# Shaping a nanobody against LpqV

A methionine sits in the short loop at the C-terminal end of LpqV, a protein from the Mycobacteriaceae. Its flexible, oily side chain belongs to a site that also offers a tyrosine ring, several charges and exposed backbone.

Target sequence: MTTAVGAPAESTEDDYFQACMAARTWMEQRGDDLRVQIEPYLAMVQSTQSAGPATFGAPWSELSAGQQSAVIVAVEAAADRMCG

Starting nanobody: QVQLVESGGGLVQAGGTLKLSCAASGSIPIFIAMAWYRQAPGKQRELVASINRNDEIHYADSVKGRFTISKDNAENTLYLRMNSLKPEDTAVYYCKALDFAGRRVDPYWGQGTQVTVSS

All structures and outcomes here are predictions from a model, and none has been checked by experiment. Residues are numbered sequentially along each chain, without an antibody numbering scheme. Each step alters the current lead, the best design so far, and CDR1, CDR2 and CDR3 are the nanobody's binding loops.

## Step 1: Ala33 to Leu

Q: In CDR1, Ala33 rests against target Met82. What happens with leucine here?

A: The design ranks far lower, and no reliable binding arrangement emerges. The space beside Met82 is probably too tight for leucine.

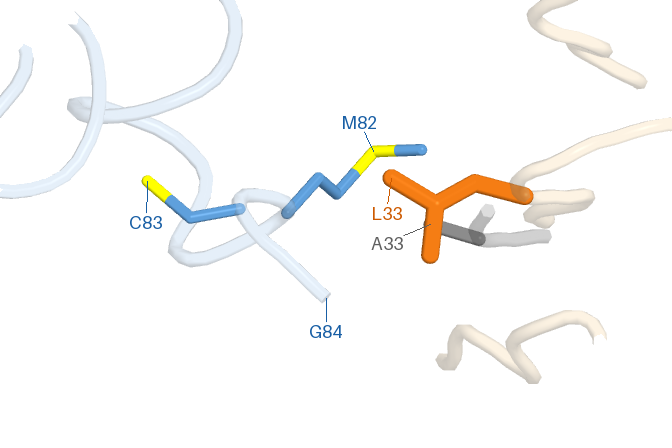
Ala33 (gray) to Leu (orange), with target Met82, Cys83 and Gly84 in blue. Only one of the repeated predictions is pictured each time, with dashes for its possible hydrogen bonds; the discussion ignores those that don't recur across predictions.

## Step 2: Ala33 to Pro, Val105 to Pro

Q: Ala33 meets target Met82, and Val105 in CDR3 meets target Val73. What if both become proline?

A: Predicted affinity falls sharply, and the complex cannot be modelled confidently. Proline restricts the backbone and lacks an amide hydrogen, so it might distort either loop.

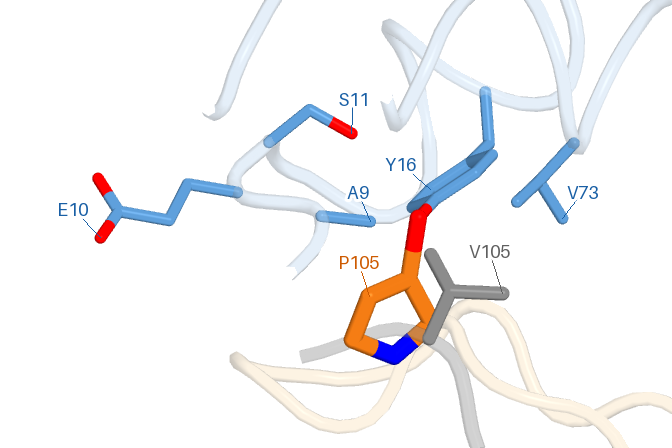
Val105 to Pro, with target Ala9, Tyr16 and Val73.

## Step 3: Val105 to Leu

Q: How does leucine fare in place of Val105, against target Val73?

A: Predicted binding is stronger, and this becomes the current lead. Leu105 keeps Val73, reaches target Ala9 and Tyr16, and forms a backbone-to-backbone hydrogen bond with Ala9. Binder Arg103 also settles against target Ser11. The longer side chain seems to fill this nonpolar patch better.

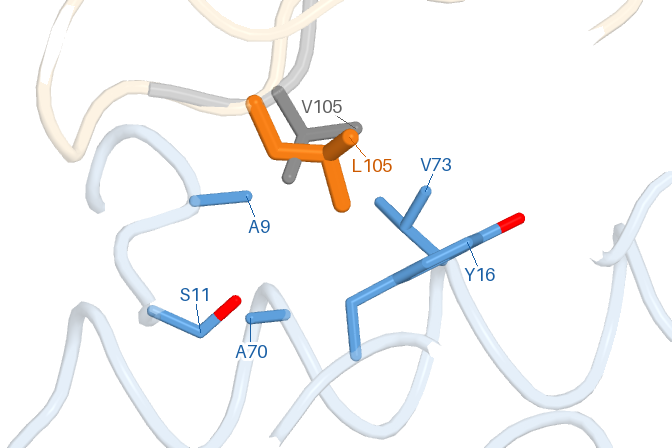
Val105 to Leu, with target Ala9, Ser11, Tyr16 and Val73.

## Step 4: Ile32 to Val

Q: Ile32 in CDR1 leans on target Tyr16. What does trimming it to valine do?

A: The predicted effect is strongly negative. Val32 still meets Tyr16, but binder Asn52 loses its contact with target Met82 and its hydrogen bond to the target's Arg81 backbone. The cost may come from a shift elsewhere in the interface.

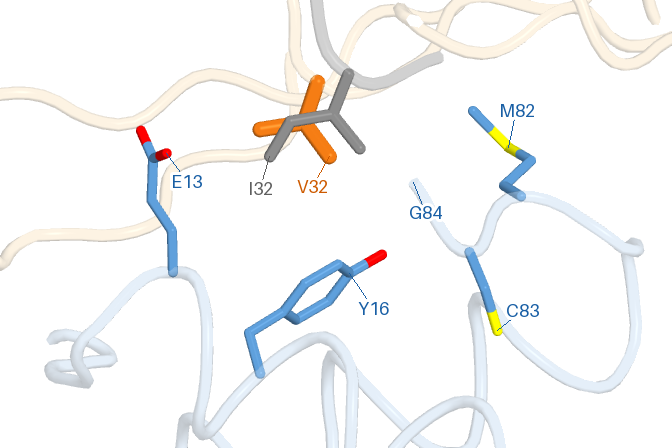
Ile32 to Val, with target Glu13, Tyr16 and Met82.

## Step 5: Pro29 to Ser

Q: Pro29 in CDR1 has no lasting contact with LpqV. What follows from serine here?

A: The ranking is about the same, and proline stays. Ser29 also finds no steady partner, which may explain the indifference, although binder Arg103 loses its packing against target Ser11.

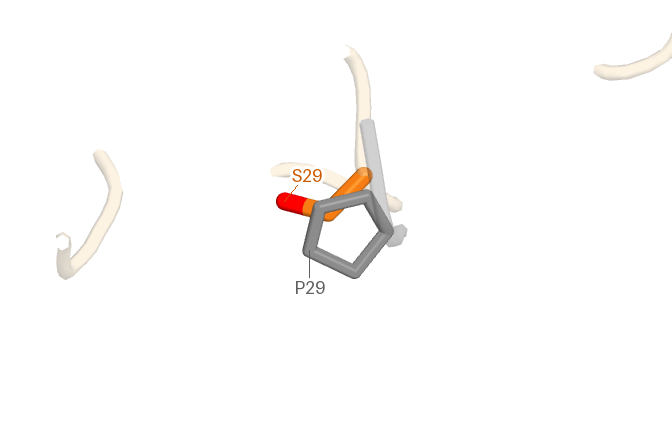
Pro29 to Ser, with no target residue near enough to show.

## Step 6: Asn52 to Trp

Q: Asn52 in CDR2 hydrogen-bonds to the target backbone at Arg81 and Gly84 and lies against Met82 and Gly84. How does tryptophan compare?

A: It is computed to be highly unfavorable, leaving the nanobody's placement uncertain. Its double ring is probably too bulky to fit beside the target's tail.

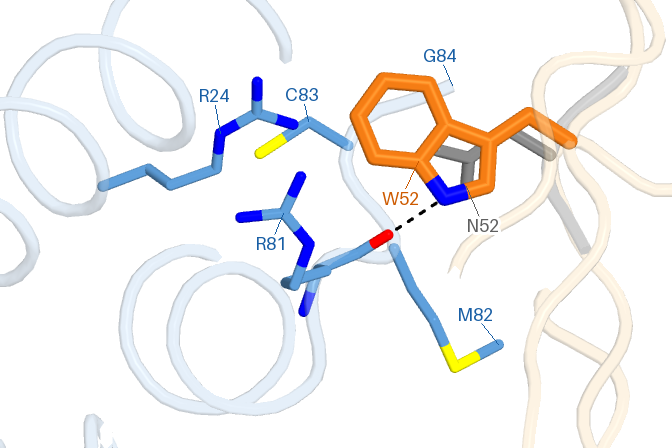
Asn52 to Trp, with target Arg81, Met82 and Gly84.

## Step 7: Met34 to Lys, Arg103 to Phe

Q: Met34 in CDR1 grazes target Met82, while Arg103 in CDR3 touches target Ser11 and pairs backbones with it. What if they become lysine and phenylalanine?

A: The design ranks far lower, with no dependable model of the complex. Position 34 usually faces the nanobody's core, where a charge could be disruptive, but either replacement may be responsible.

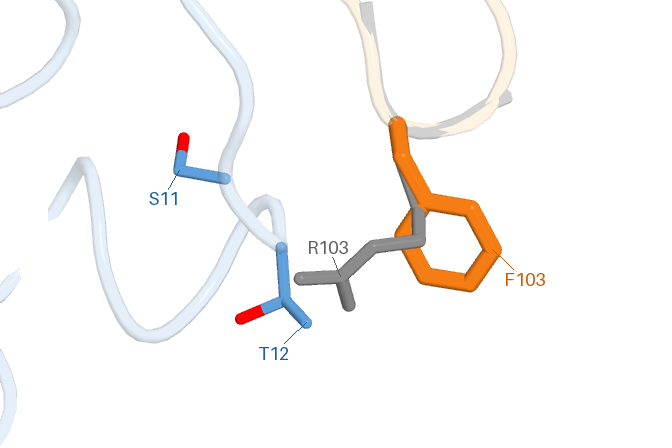
Arg103 to Phe, with target Ser11 and Thr12.

## Step 8: Leu98 to Ile, Pro107 to Leu

Q: In CDR3, Leu98 contacts target Tyr16, and Pro107 has no steady target partner. What do isoleucine and leucine do in their places?

A: Predicted affinity rises greatly, and both join the current lead. Ile98 meets target Met82 and Leu107 covers target Val73, while binder Arg104 leaves target Pro8. Better burial of nonpolar surface is the likely reason, though the two contributions cannot be separated.

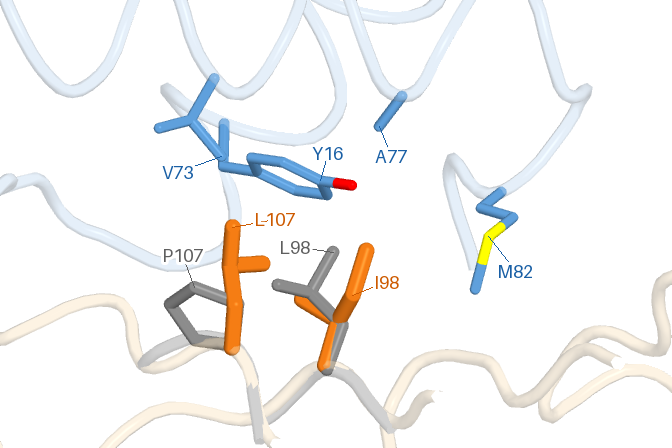
Leu98 to Ile and Pro107 to Leu, with target Tyr16, Val73 and Met82.

## Step 9: Ile32 to Val, Asn52 to Ala, Arg53 to Ser

Q: Ile32 now only brushes target Tyr16 and the tail. Asn52 bonds to the tail's backbone, and Arg53 in CDR2 forms a salt bridge with target Glu13. What if they become valine, alanine and serine?

A: Predicted binding is weaker. Val32 rests on Tyr16 and Ala52 on target Gly84, which Ser53 scarcely reaches. Lost polar contacts are a plausible cause, but no single replacement is isolated.

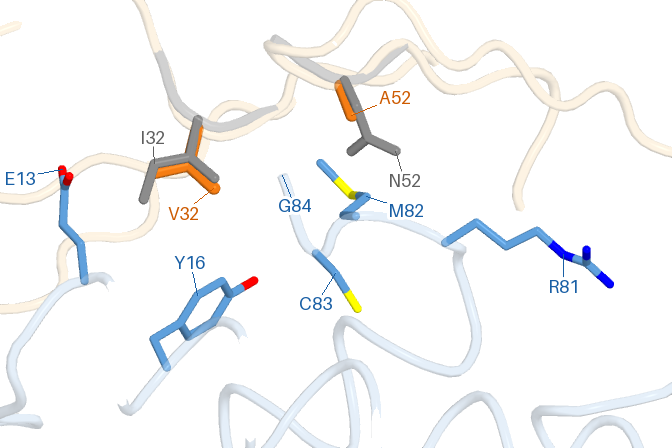
Asn52 to Ala and Ile32 to Val, with target Tyr16, Arg81 and Gly84.

## Step 10: Ile32 to Val, Ala101 to Ser

Q: Ile32 skims target Tyr16 and the tail, and Ala101 in CDR3 makes no stable target contact. How do valine and serine fare?

A: Predicted affinity hardly moves, so the current lead stands. Val32 touches lightly and Ser101 gains no partner, leaving the interface much as before.

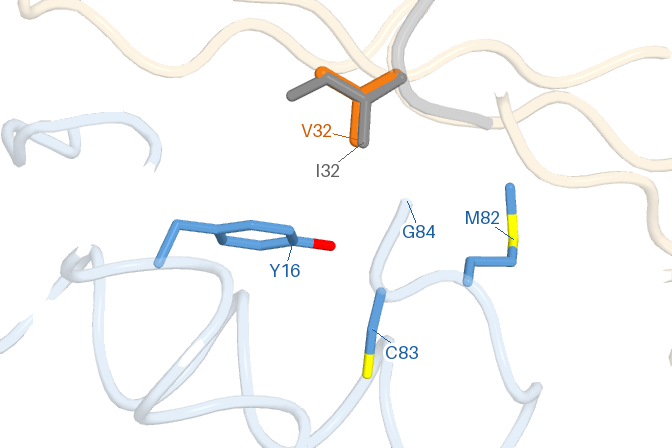
Ile32 to Val, with target Tyr16, Cys83 and Gly84.

## Step 11: Asn54 to Ile

Q: Asn54 in CDR2 just reaches target Gly84. What does isoleucine do here?

A: The predicted effect is negative. Ile54 has no steady target contact, and binder Asn52 loses target Met82 and its bonds to the Arg81 and Gly84 backbone. Asparagine suits tight turns and may help position this loop.

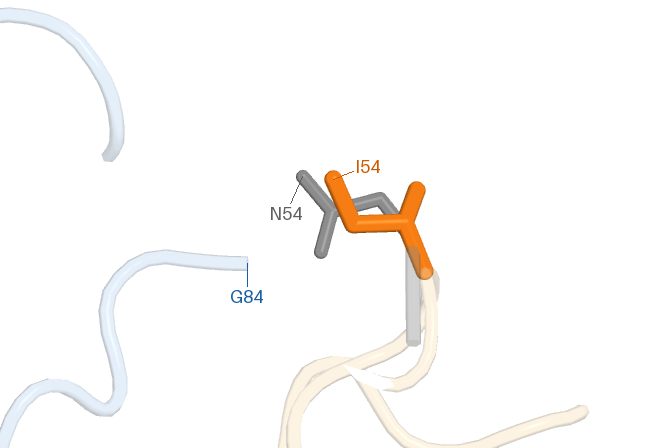
Asn54 to Ile, with target Gly84.

## Step 12: Ile32 to Val

Q: With Ile32 only grazing target Tyr16 and the tail, what does valine alone do?

A: The design ranks about level and is not kept. Val32 brushes target Glu13, Tyr16, Cys83 and Gly84. The contrast with step 4 suggests that its effect depends on the CDR3 residues that have since changed.

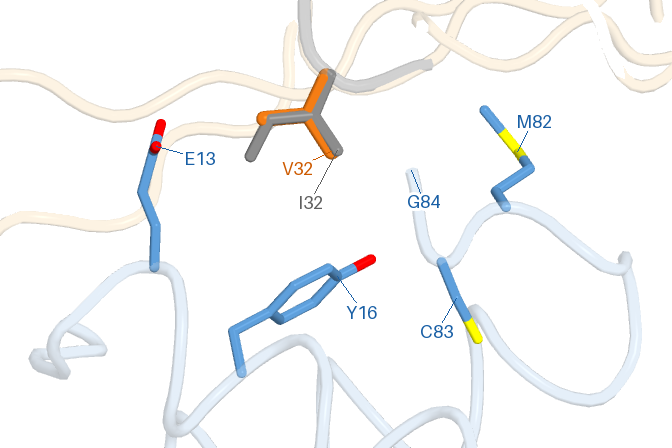
Ile32 to Val, with target Glu13, Tyr16, Cys83 and Gly84.

## Step 13: Ala35 to Gly, Ser50 to Asp, Leu107 to Gln

Q: Ala35 in CDR1 meets target Met82, Ser50 in CDR2 hydrogen-bonds to the backbone of target Asp80, and Leu107 covers target Val73. What if they become glycine, aspartate and glutamine?

A: Predicted binding is much weaker. Gly35 hardly reaches Met82, Asp50 trades the hydrogen bond for contact with Met82, and Gln107 stays on Val73. Binder Tyr37 gains Met82, but binder Asn52 loosens from the tail and binder Glu56 parts from target Arg24. Polar groups against nonpolar surface may contribute, though blame cannot be divided.

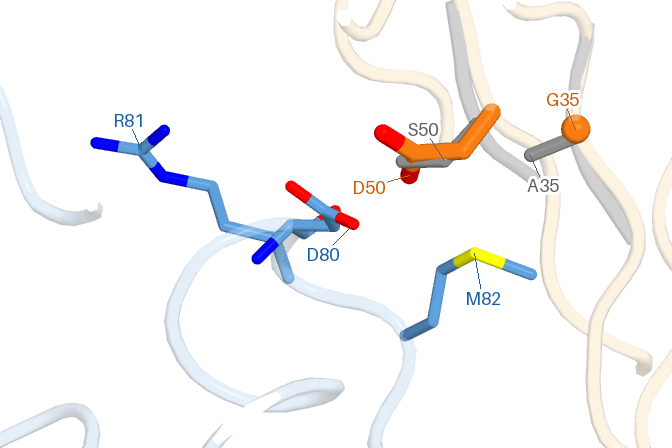
Ser50 to Asp and Ala35 to Gly, with target Asp80, Arg81 and Met82.

## Step 14: Asn52 to Ala

Q: Asn52 bonds to the target backbone at Arg81, Cys83 and Gly84. What happens with alanine alone?

A: The predicted effect is roughly neutral, and asparagine stays. Ala52 contacts target Gly84, as binder Asn54 now does too. The lost hydrogen bonds may bring little net gain over bonds to water.

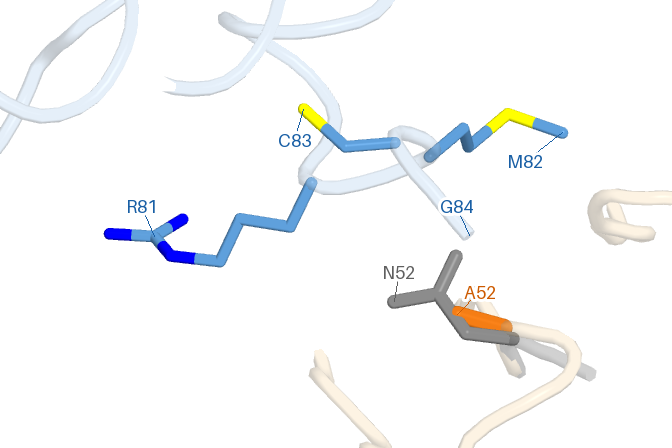
Asn52 to Ala, with target Arg81, Met82, Cys83 and Gly84.

## Step 15: Ile30 to Thr, Ile32 to Val, Ala101 to Ser

Q: Ile30 in CDR1 and Ala101 lack steady target contacts, and Ile32 skims target Tyr16 and the tail. What comes of Thr30, Val32 and Ser101 together?

A: The design ranks higher and becomes the current lead. Val32 settles on Tyr16, and binder Asp99 is no longer near the like charge of target Glu13. Comparison with step 10 points to Thr30 in this combination. Like Ser101, it has no steady target contact, so its influence is probably indirect.

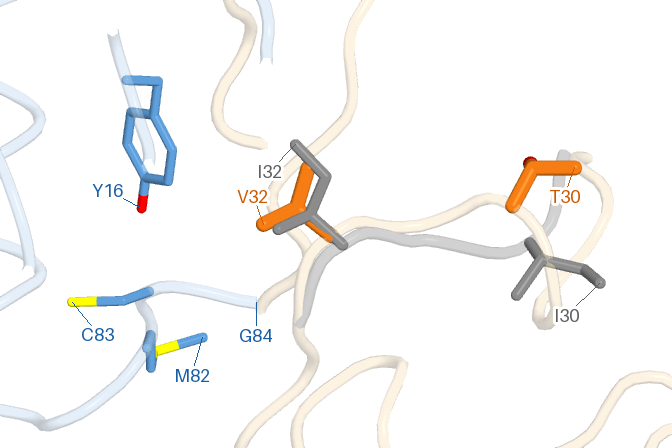
Ile32 to Val and Ile30 to Thr, with target Tyr16 and Met82.

## Step 16: Arg53 to Gly

Q: Arg53 pairs with target Glu13. How does glycine compare?

A: Predicted affinity falls steeply. Gly53 merely grazes target Gly84, binder Val32 leaves target Tyr16, and binder Asn52 loses target Arg81 and Met82. The missing salt bridge is a likely cause, which would also fit step 9.

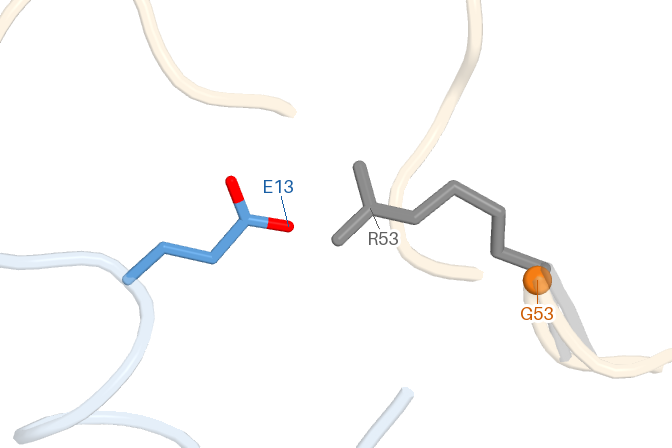
Arg53 to Gly, with target Glu13.

## Step 17: Ile98 to Arg, Arg103 to Lys

Q: Ile98 sits against target Met82, and Arg103 lies along target Ser11. What if they become arginine and lysine?

A: The pair is computed to be very unfavorable. Arg98 only brushes target Tyr16, Val73 and Ala77, while Lys103 keeps the backbone bond to Ser11. Binder Lys96 gains a salt bridge with target Asp80, but binder Val32, Ser50 and Leu107 lose contacts. A charge in the nonpolar center is the likelier culprit, though it is not tested alone.

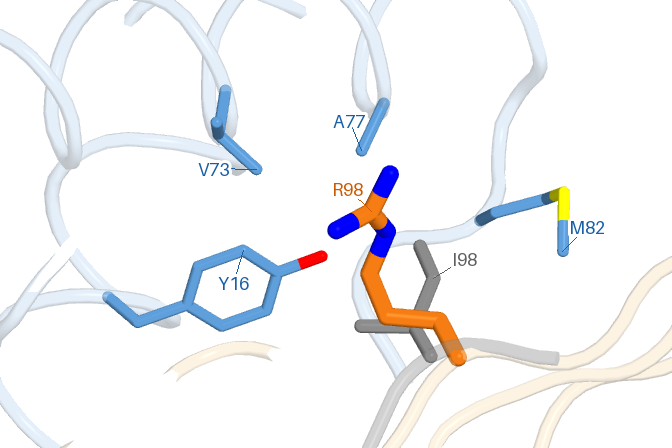
Ile98 to Arg, with target Tyr16, Val73, Ala77 and Met82.

## Step 18: Glu56 to Lys

Q: Glu56 in CDR2 forms a salt bridge with target Arg24. What does lysine do here?

A: The design ranks far lower. Lys56 puts a positive charge near Arg24, probably turning attraction into repulsion, and binder Asn52 loses its bond to the backbone of target Cys83.

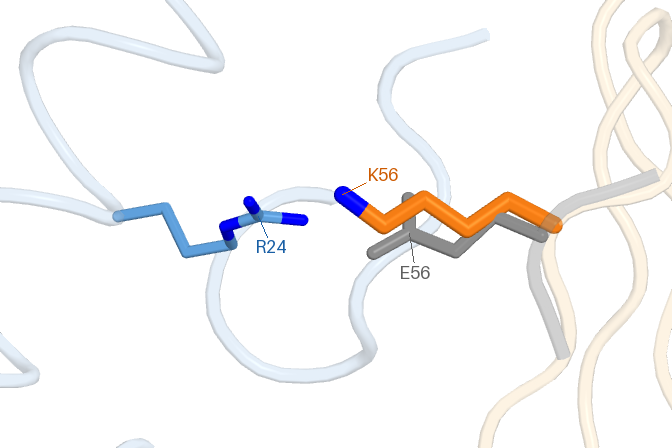
Glu56 to Lys, with target Arg24.

## What LpqV asks of a binder

The best design comes from step 15 and ranks far higher than the start. It carries Ile30 to Thr, Ile32 to Val, Leu98 to Ile, Ala101 to Ser, Val105 to Leu and Pro107 to Leu.

Final sequence: QVQLVESGGGLVQAGGTLKLSCAASGSIPTFVAMAWYRQAPGKQRELVASINRNDEIHYADSVKGRFTISKDNAENTLYLRMNSLKPEDTAVYYCKAIDFSGRRLDLYWGQGTQVTVSS

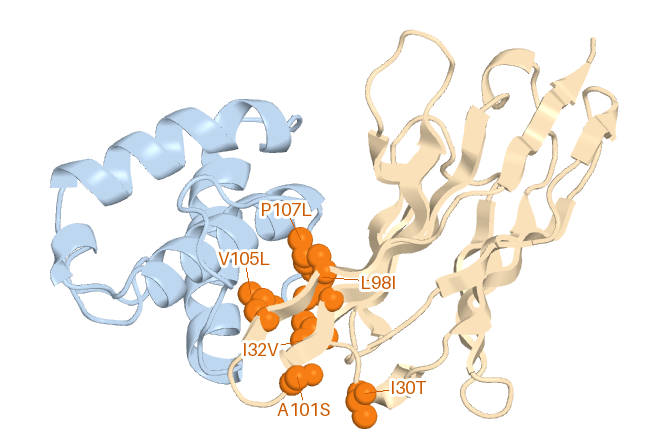
The final complex, with LpqV pale blue, the nanobody pale orange and side chains that differ from the start as orange spheres.

The predictions favor a closely fitted nonpolar center. Small Ala33 and Ala35 join Ile98 around target Met82, Leu105 and Leu107 cover target Val73, and Val32, Phe100 and Leu105 meet target Tyr16.

Around that center they favor complementary charges, with Arg53 facing target Glu13 and Glu56 facing target Arg24. The modelled hydrogen bonds link binder Tyr37 and Ser50 to target Asp80, binder His58 to target Arg81, and the CDR3 backbone to target Ala9 and Ser11. Binder position 52 accepts a compact asparagine or alanine, and position 54 prefers asparagine to isoleucine.

The predictions argue against bulk at binder positions 33 and 52, and against removing or reversing the charges at 53 and 56. Less certainly, since those replacements come in combinations, they also disfavor charged or polar side chains in place of the nonpolar ones around target Met82 and Val73.